How does a protein grip a surface that offers small side chains in one place and rings and charges in another? This site, on a Streptomyces protein with an aminoglycoside phosphotransferase domain, combines an alanine-rich helical stretch, a cluster of aromatic residues and loops bearing arginines. Our binder is a nanobody, numbered sequentially along its chain, as is the target. Every structure and binding effect here is a model's prediction, and experiments might show something different.

The target: MEAATRSDTDAPAAAIMATHGPLLAEEPRVLTHYDFWSGNVLWQDDQLTGIVDWSGASLAPRGFDVSWCRLDLVLLHGPFAAEAFLSAYEEASGMPVPSMALWDLFALTNSHRSVETWLPNYHDLGRTDLTTAELRRRHTAWTDDCLASYRERT

The starting nanobody: QVKLQESGGGLVQPGGSLRLSCASSVPVSSLNLAGWYRQAPGKQRELVAGIFSDGYTVYADSVKGRFTISRDDAKNTVFLQMNSLTTEDTAVYYCNALLVERGDLFSYWGQGTQVTVSS

Folding the sequences together gives this model.
């Protein structure tokens, strides 16, 4: 029986996640003021112009939701949107997101085989210009970026 | 709540083989990542092998080619086949399961099983 394969880019991320994933699961859950998701991000002329709907409070692991939102923004708008979102999130919450690089790799390793299937969702948001090939390209590039960030901090 | 029970450890001579089993109280096919970790006296716990929900496997460099992780969905069990054992493989072996549930990430550990490789 053949084992599943992963790309040269994703394989290192998978190894890091297998090594450190149990530690991520032990991070404390904290009460937050905000629910963040990609629908709360506004764009004009390739610039982030706003983050809306800062309401809500929930007990959540910060990096879990933040990393998924960042990935969603990367696929829709590019990596600068993910960076802008994190900055706004940390400013609003008053504290940095612990283990952000590991959480980003978590989101990437858990979306590796499925990212193309998200295309209808992005078309529904009006990005009819996106293709499955472009989603894969953006996902791969973000994996490279997140691997570099992880390696700089270790 | 996931419960994990390791078995198959023991005393074995160098060059020998053991097969570790990790029985799970939930379907192993539902786990995002299942893995074997080990801790030798005076050392930090380290990854031995992992298997993702899609069947992709990872191995520590020190065990590649000698150890094989697998899972049997019908038995709800994750296995570690260990061949060509050396004294450097002596450790307590732990099974771990990572599960995504309701927007959160959970980790469950077994109690561990001792593997001792000595002549």
């Amino acid at each position: 029986m053949e084992a599943a394969t992963r790309s040269d880019t994703d394989a290192p991320a998978a190894a890091i996640m297998a090594t450190h994933g149990p530690l991520l699961a032990e991070e404390p859950r904290v009460l937050t003021h905000y629910d963040f998701w990609s629908g709360n991000v506004l764009w004009q002329d390739d610039q982030l112009t706003g983050i809306v709907d800062w309401s809500g409070a929930s007990l959540a692991p910060r990096g879990f939701d933040v990393s998924w939102c960042r990935l969603d923004l990367v696929l829709l708008h590019g990596p600068f949107a993910a960076e802008a979102f994190l900055s706004a999130y940390e400013e609003a919450s008053g504290m940095p997101v612990p283990s952000m690089a590991l959480w980003d790799l978590f989101a990437l390793t858990n979306s590796h085989r499925s990212v193309e299937t998200w295309l209808p969702n992005y078309h529904d948001l009006g990005r009819t210009d996106l293709t499955t090939a472009e989603l894969r390209r953006r996902h791969t590039a973000w994996t490279d970026d997140c691997l570099a960030s992880y390696r700089e901090r270790t | 709540q996931v419960k994990l029970q390791e078995s198959g450890g023991g005393l074995v001579q160098p060059g020998g083989s053991l097969r570790l089993s990790c029985a799970s109280s939930v379907p192993v096919s539902s786990l995002n990542l299942a893995g074997w970790y080990r801790q030798a006296p005076g050392k930090q716990r380290e990854l031995v092998a992992g298997i993702f929900s899609d069947g992709y496997t990872v191995y520590a460099d020190s065990v590649k080619g000698r150890f094989t992780i697998s899972r049997d969905d019908a038995k709800n069990t994750v296995f570690l086949q260990m061949n060509s054992l050396t004294t450097e493989d002596t450790a307590v072996y732990y099974c771990n399961a990572l599960l995504v549930e309701r927007g959160d990430l959970f980790s469950y550990w077994g109690q561990g099983t001792q593997v001792t490789v000595s002549s």

Each step makes one or two swaps in the parent, the best design so far.

Tighter or looser binding after V58M and S107A?

Result: Far looser, by prediction. In CDR2, V58 rests on the target's A14, whereas methionine reaches A15 and A18. CDR3 position 107 only grazes the target either way, and the binder's N96 loses the target's P22. The longer side chain may fit poorly against the helix, but we cannot separate the two swaps.

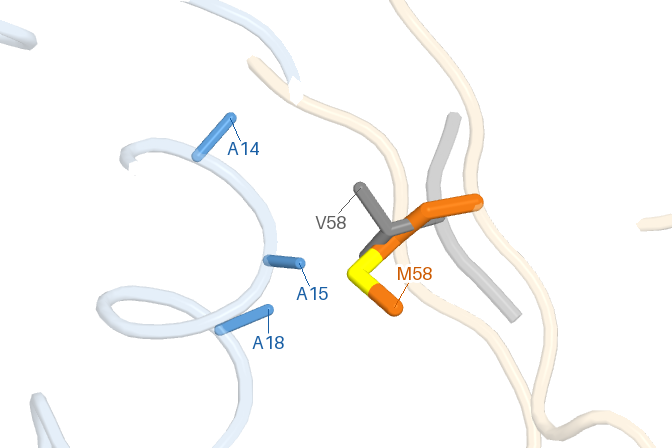
V58M beside target A14, A15 and A18, with the old side chain gray, the new one orange and target residues blue. Only one of the repeated predictions is pictured each time, with dashes for its possible hydrogen bonds; the description keeps to bonds found in a majority of the models.

Do D54K and G103Y render the binder less effective at binding the target?

Result: Yes, far less effective in the model, which cannot place this variant reliably. The parent's D54, in CDR2, forms salt bridges with target R6 and R113, so lysine would bring like charges together. Tyrosine also adds bulk in CDR3, where glycine just brushes target P61, F64 and D65. Either could be responsible.

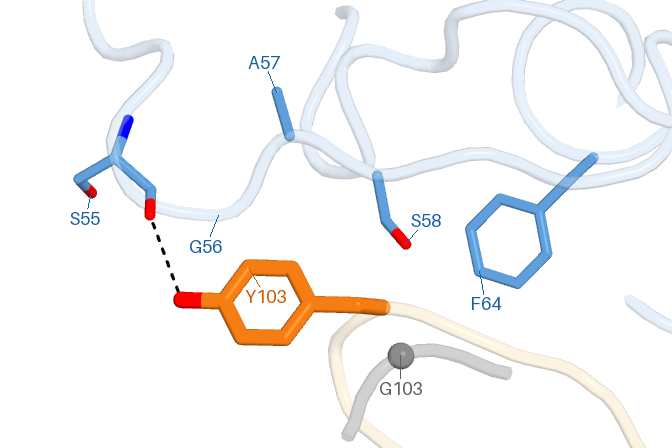
G103Y with target S55 through S58 and F64.

Does F52L leave binding unchanged?

Result: No, predicted binding goes down. The CDR2 phenylalanine lies against target R6 and A14, and leucine keeps only A14. Losing a flat ring beside the arginine may matter here, despite new contacts from the binder's V58 and R102.

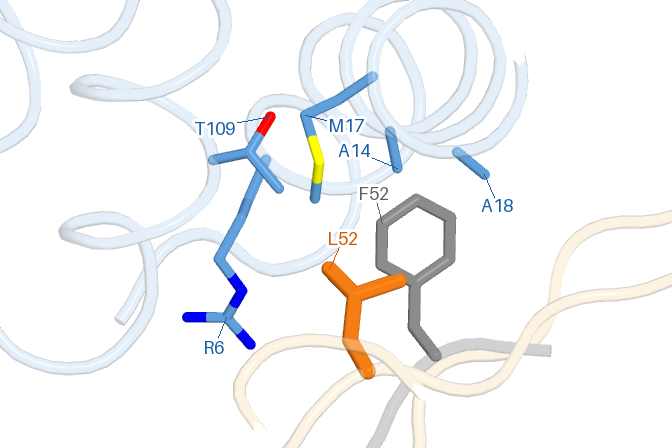
F52L among target R6, A14, M17, A18 and T109.

Tighter or looser binding after D54T and L105V?

Result: Looser, the model says. Threonine still touches target R113 but gives up both salt bridges. In CDR3, valine keeps leucine's contacts with target A25, W103 and F106, and its backbone hydrogen bond to R29. The lost charge is the likelier cause, though the pairing leaves that open.

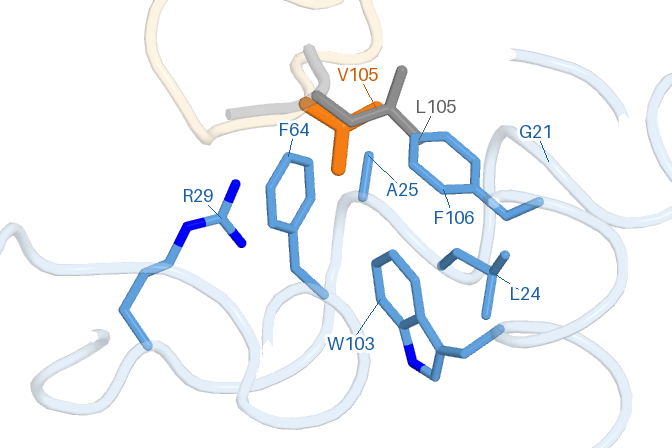
L105V with target A25, R29, W103 and F106.

Does G55P make the nanobody a less effective binder?

Result: No; it is predicted to be about equally effective. The CDR2 glycine hardly meets the target, while proline touches target M1 and forms a backbone hydrogen bond with A4. Contacts with a chain end, which is often mobile, may be worth little. The starting design remains the parent.

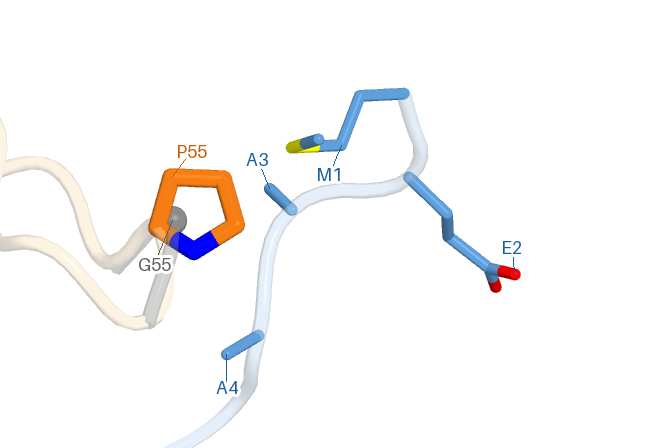
G55P beside target residues M1 through A4.

Is binding unchanged by F52Y and V100I?

Result: No, computed binding goes up. Tyrosine keeps the contact with target A14, trades R6 for T109, and hydrogen bonds to the backbone of A14 and A18. Small alanine side chains can leave a helix backbone within a hydroxyl's reach. In CDR3, isoleucine retains valine's contacts with target F64 and F106 and adds N110. Both changes are plausible contributors, and both pass into the new parent.

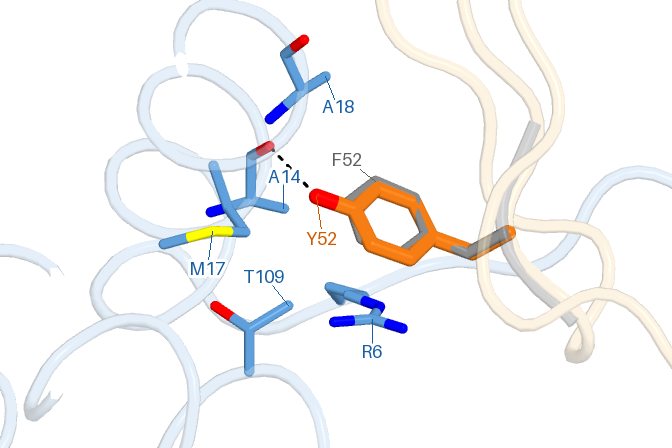
F52Y with target R6, A14, A18 and T109.

Tighter or looser binding after L105D?

Result: Tighter, as modelled. Leucine's contacts with target A25, W103 and F106 give way to a salt bridge with R29, and the nanobody shifts its pose. The binder's D104 and D54 lose their bridges to R29 and R113 respectively, while its S53 gains a hydrogen bond to target R113 and its G103 a backbone bond to target G56.

Notice that the hydrophobic patch stays covered: in the new pose, the binder's own F106 lies on it. The gain probably reflects this whole rearrangement as well as the new charge pair. D105 is carried forward.

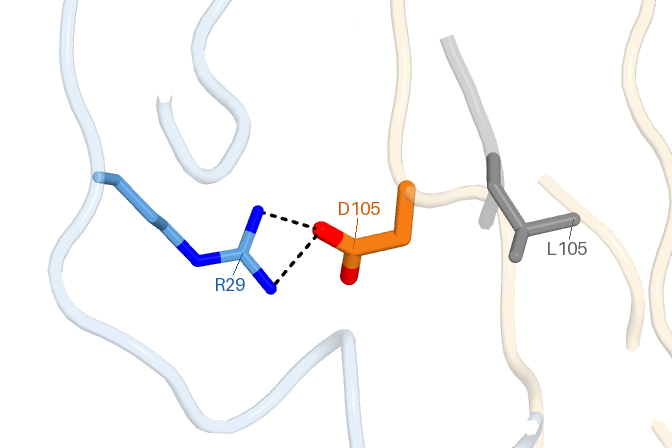
L105D and target R29, with the old binder laid onto the new pose.

Do V58N and D105E render the binder less effective?

Result: Yes, far less effective by prediction. Valine now touches target A15 and A18, but asparagine keeps only A15. Glutamate preserves the bridge to target R29, while the binder's Y52 loses its bond to A18 and its I100 loses F64. A polar amide may suit the alanines poorly, or the longer acid may displace CDR3.

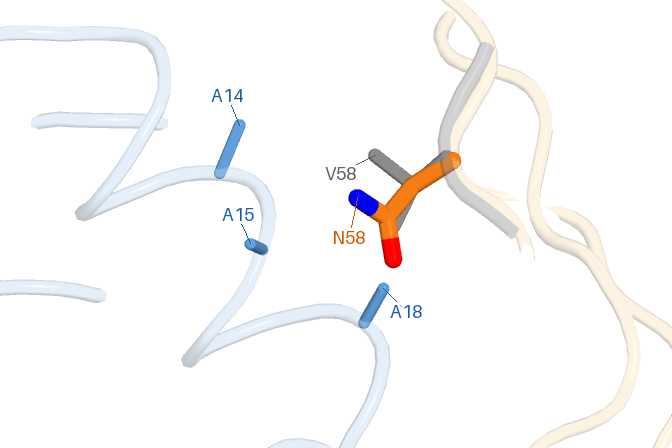
V58N against target A14, A15 and A18.

Do I100L and F106Y leave binding unchanged?

Result: No, predicted binding falls sharply. Leucine touches the same target residues as isoleucine. The binder's F106 sits among target A25, P61, F64, W103 and F106, and tyrosine loses the two phenylalanines while gaining A60. A hydroxyl may be hard to accommodate in this nonpolar pocket, though the changed branching at 100 could also cost something.

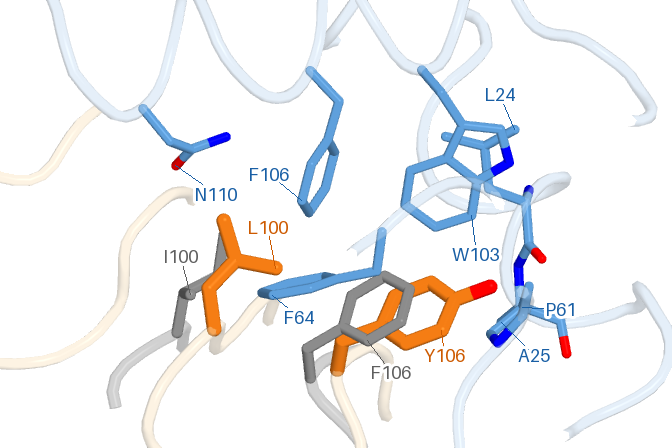
F106Y and I100L with target A25, P61, F64, W103, F106 and N110.

Tighter or looser binding when F106Y is paired with N96E?

Result: Far looser in the model, with no trustworthy pose to inspect. The parent's N96, at the base of CDR3, touches target P22, which offers glutamate no charge partner. Two large losses now share F106Y, casting suspicion on it without testing it alone.

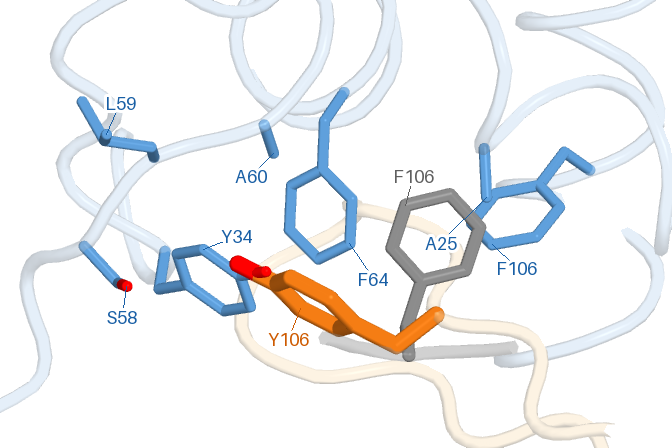
F106Y near target A25, Y34, A60, F64 and F106, with the variant laid onto the earlier design's pose.

Does Y52S make the binder less effective?

Result: No; it is computed to bind about as well. Serine scarcely reaches target A14 and loses both of tyrosine's hydrogen bonds to the helix. Meanwhile, in CDR1, the binder's S29 and N32 gain bonds to target R113 and T109, which may compensate. Leucine hurt in an earlier parent, yet a ring is dispensable in this one, so size alone cannot explain position 52. The parent keeps Y52.

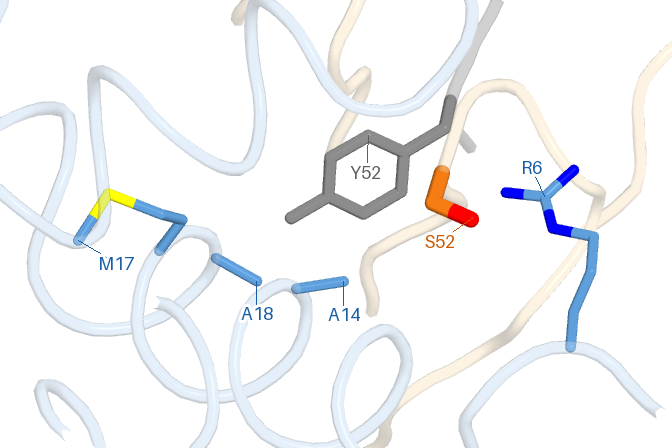
Y52S with target R6, A14, M17 and A18.

Is binding unchanged by S53G and F106L?

Result: No, modelled binding goes down. Glycine removes the CDR2 serine's hydrogen bond to target R113. Leucine keeps target F64 and W103 and finds Y34 and A60, but loses A25, P61 and F106. It may fill the pocket less well than a ring, although the missing serine could equally account for the decline.

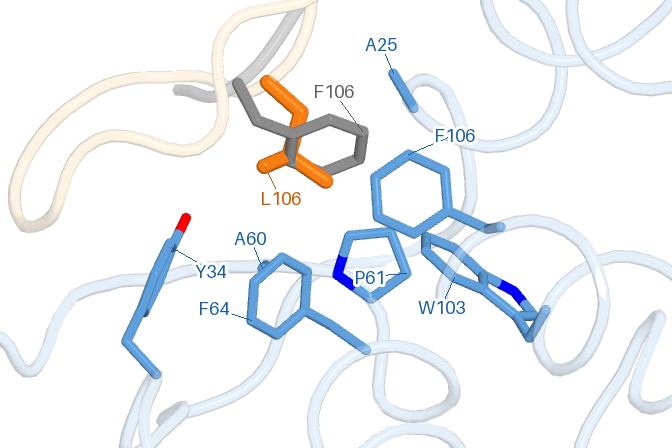
F106L among target A25, Y34, A60, P61, F64, W103 and F106.

Tighter or looser binding after L31I and S107V?

Result: Tighter, by prediction. CDR1 position 31 makes no lasting target contact with either side chain. At 107, serine's hydrogen bond to the backbone of target P22 is exchanged for valine's packing against P22 and A25, both nonpolar partners. The binder's L98 also gains target F106, while its Y52 regains R6 and loses the bond to A18. Valine offers the more direct explanation, but I31 could help shape its loop. Both join the parent.

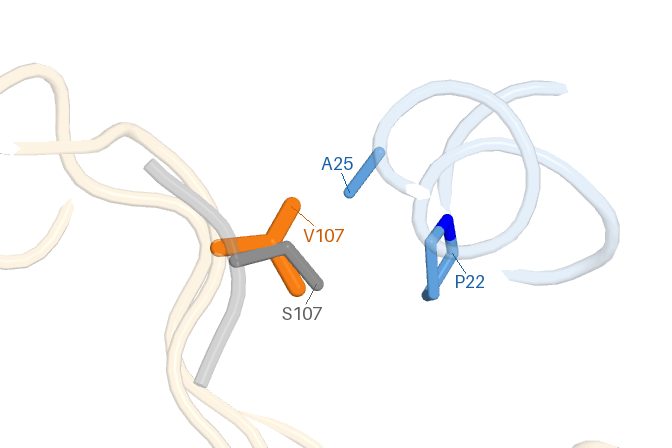
S107V against target P22 and A25.

Do S53E and I100V render the binder less effective?

Result: No; the model finds it about equally effective. Glutamate keeps the backbone hydrogen bond to target R113, but merely lies against that arginine in place of serine's second bond, forming no salt bridge. Valine retains target Y34, F64 and F106 and loses N110. Both swaps may be mild, or their effects may cancel, and the parent stays as it is.

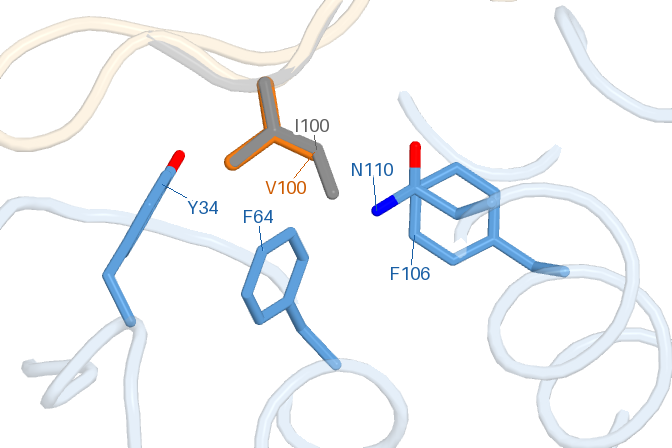
I100V with target Y34, F64, F106 and N110.

Does D54S leave binding unchanged?

Result: No, predicted binding goes down. Serine still touches target R113 but cannot keep aspartate's salt bridge to R6. A new bridge from the binder's R102 to target D35 does not make up the difference. This single swap agrees with the lysine and threonine variants in suggesting that negative charge matters at 54.

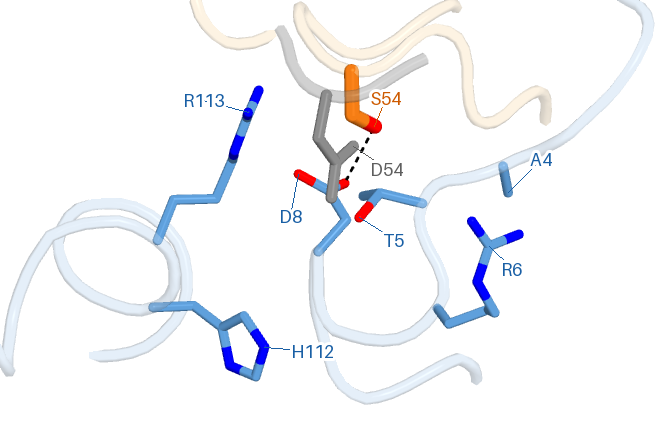
D54S near target R6, D8, H112 and R113.

Tighter or looser binding after Y56N?

Result: Looser, as computed. The CDR2 tyrosine spreads across target A4, T5, R6, A11 and A14, whereas asparagine holds no steady contact. The binder's Y52 and S53 also lose interactions with target R6 and R113, so the broad ring probably helps seat the whole loop.

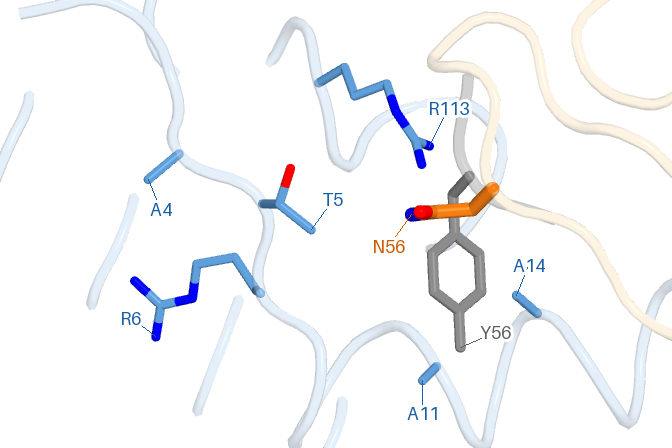
Y56N with target A4, T5, R6, A11, A14 and R113.

The best design overall carries L31I, F52Y, V100I, L105D and S107V. It is predicted to bind far better than the starting nanobody, with a confidently modelled interface.

Its sequence: QVKLQESGGGLVQPGGSLRLSCASSVPVSSINLAGWYRQAPGKQRELVAGIYSDGYTVYADSVKGRFTISRDDAKNTVFLQMNSLTTEDTAVYYCNALLIERGDDFVYWGQGTQVTVSS

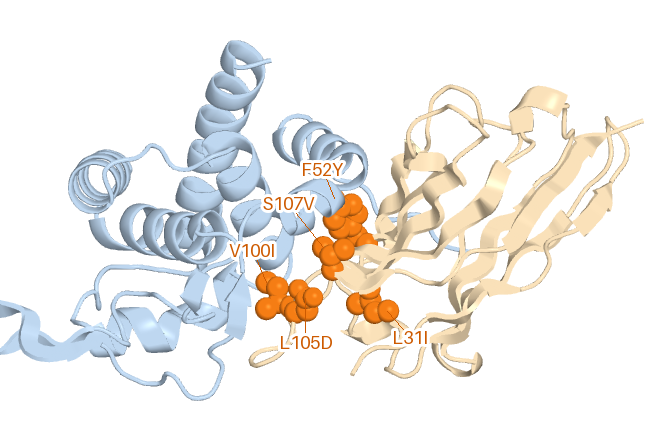
The final complex, with the target pale blue, the binder pale orange and side chains that differ from the start as orange spheres.

So what does this target want? In CDR2, the predictions favor an acid at 54 facing target R6 and a broad ring at 56 over the neighboring loop and helix. In CDR3, they favor aspartate at 105 facing target R29, with phenylalanine at 106 and isoleucine or valine at 100 against the aromatic cluster. Valines at 58 and 107 appear to suit the target's alanines and P22, though that evidence comes from paired swaps. Position 52 accepts tyrosine or serine, and 55 tolerates proline. Framework residues Y37, L47 and W109 cover target A18, T19 and P22, but their importance is untested.

The clearest things to avoid, by these predictions, are removing the charge at 54, trading the ring at 56 for a small polar group, and placing leucine at 52. Tyrosine or leucine at 106 and methionine or asparagine at 58 also look unfavorable, although each appears only alongside another swap.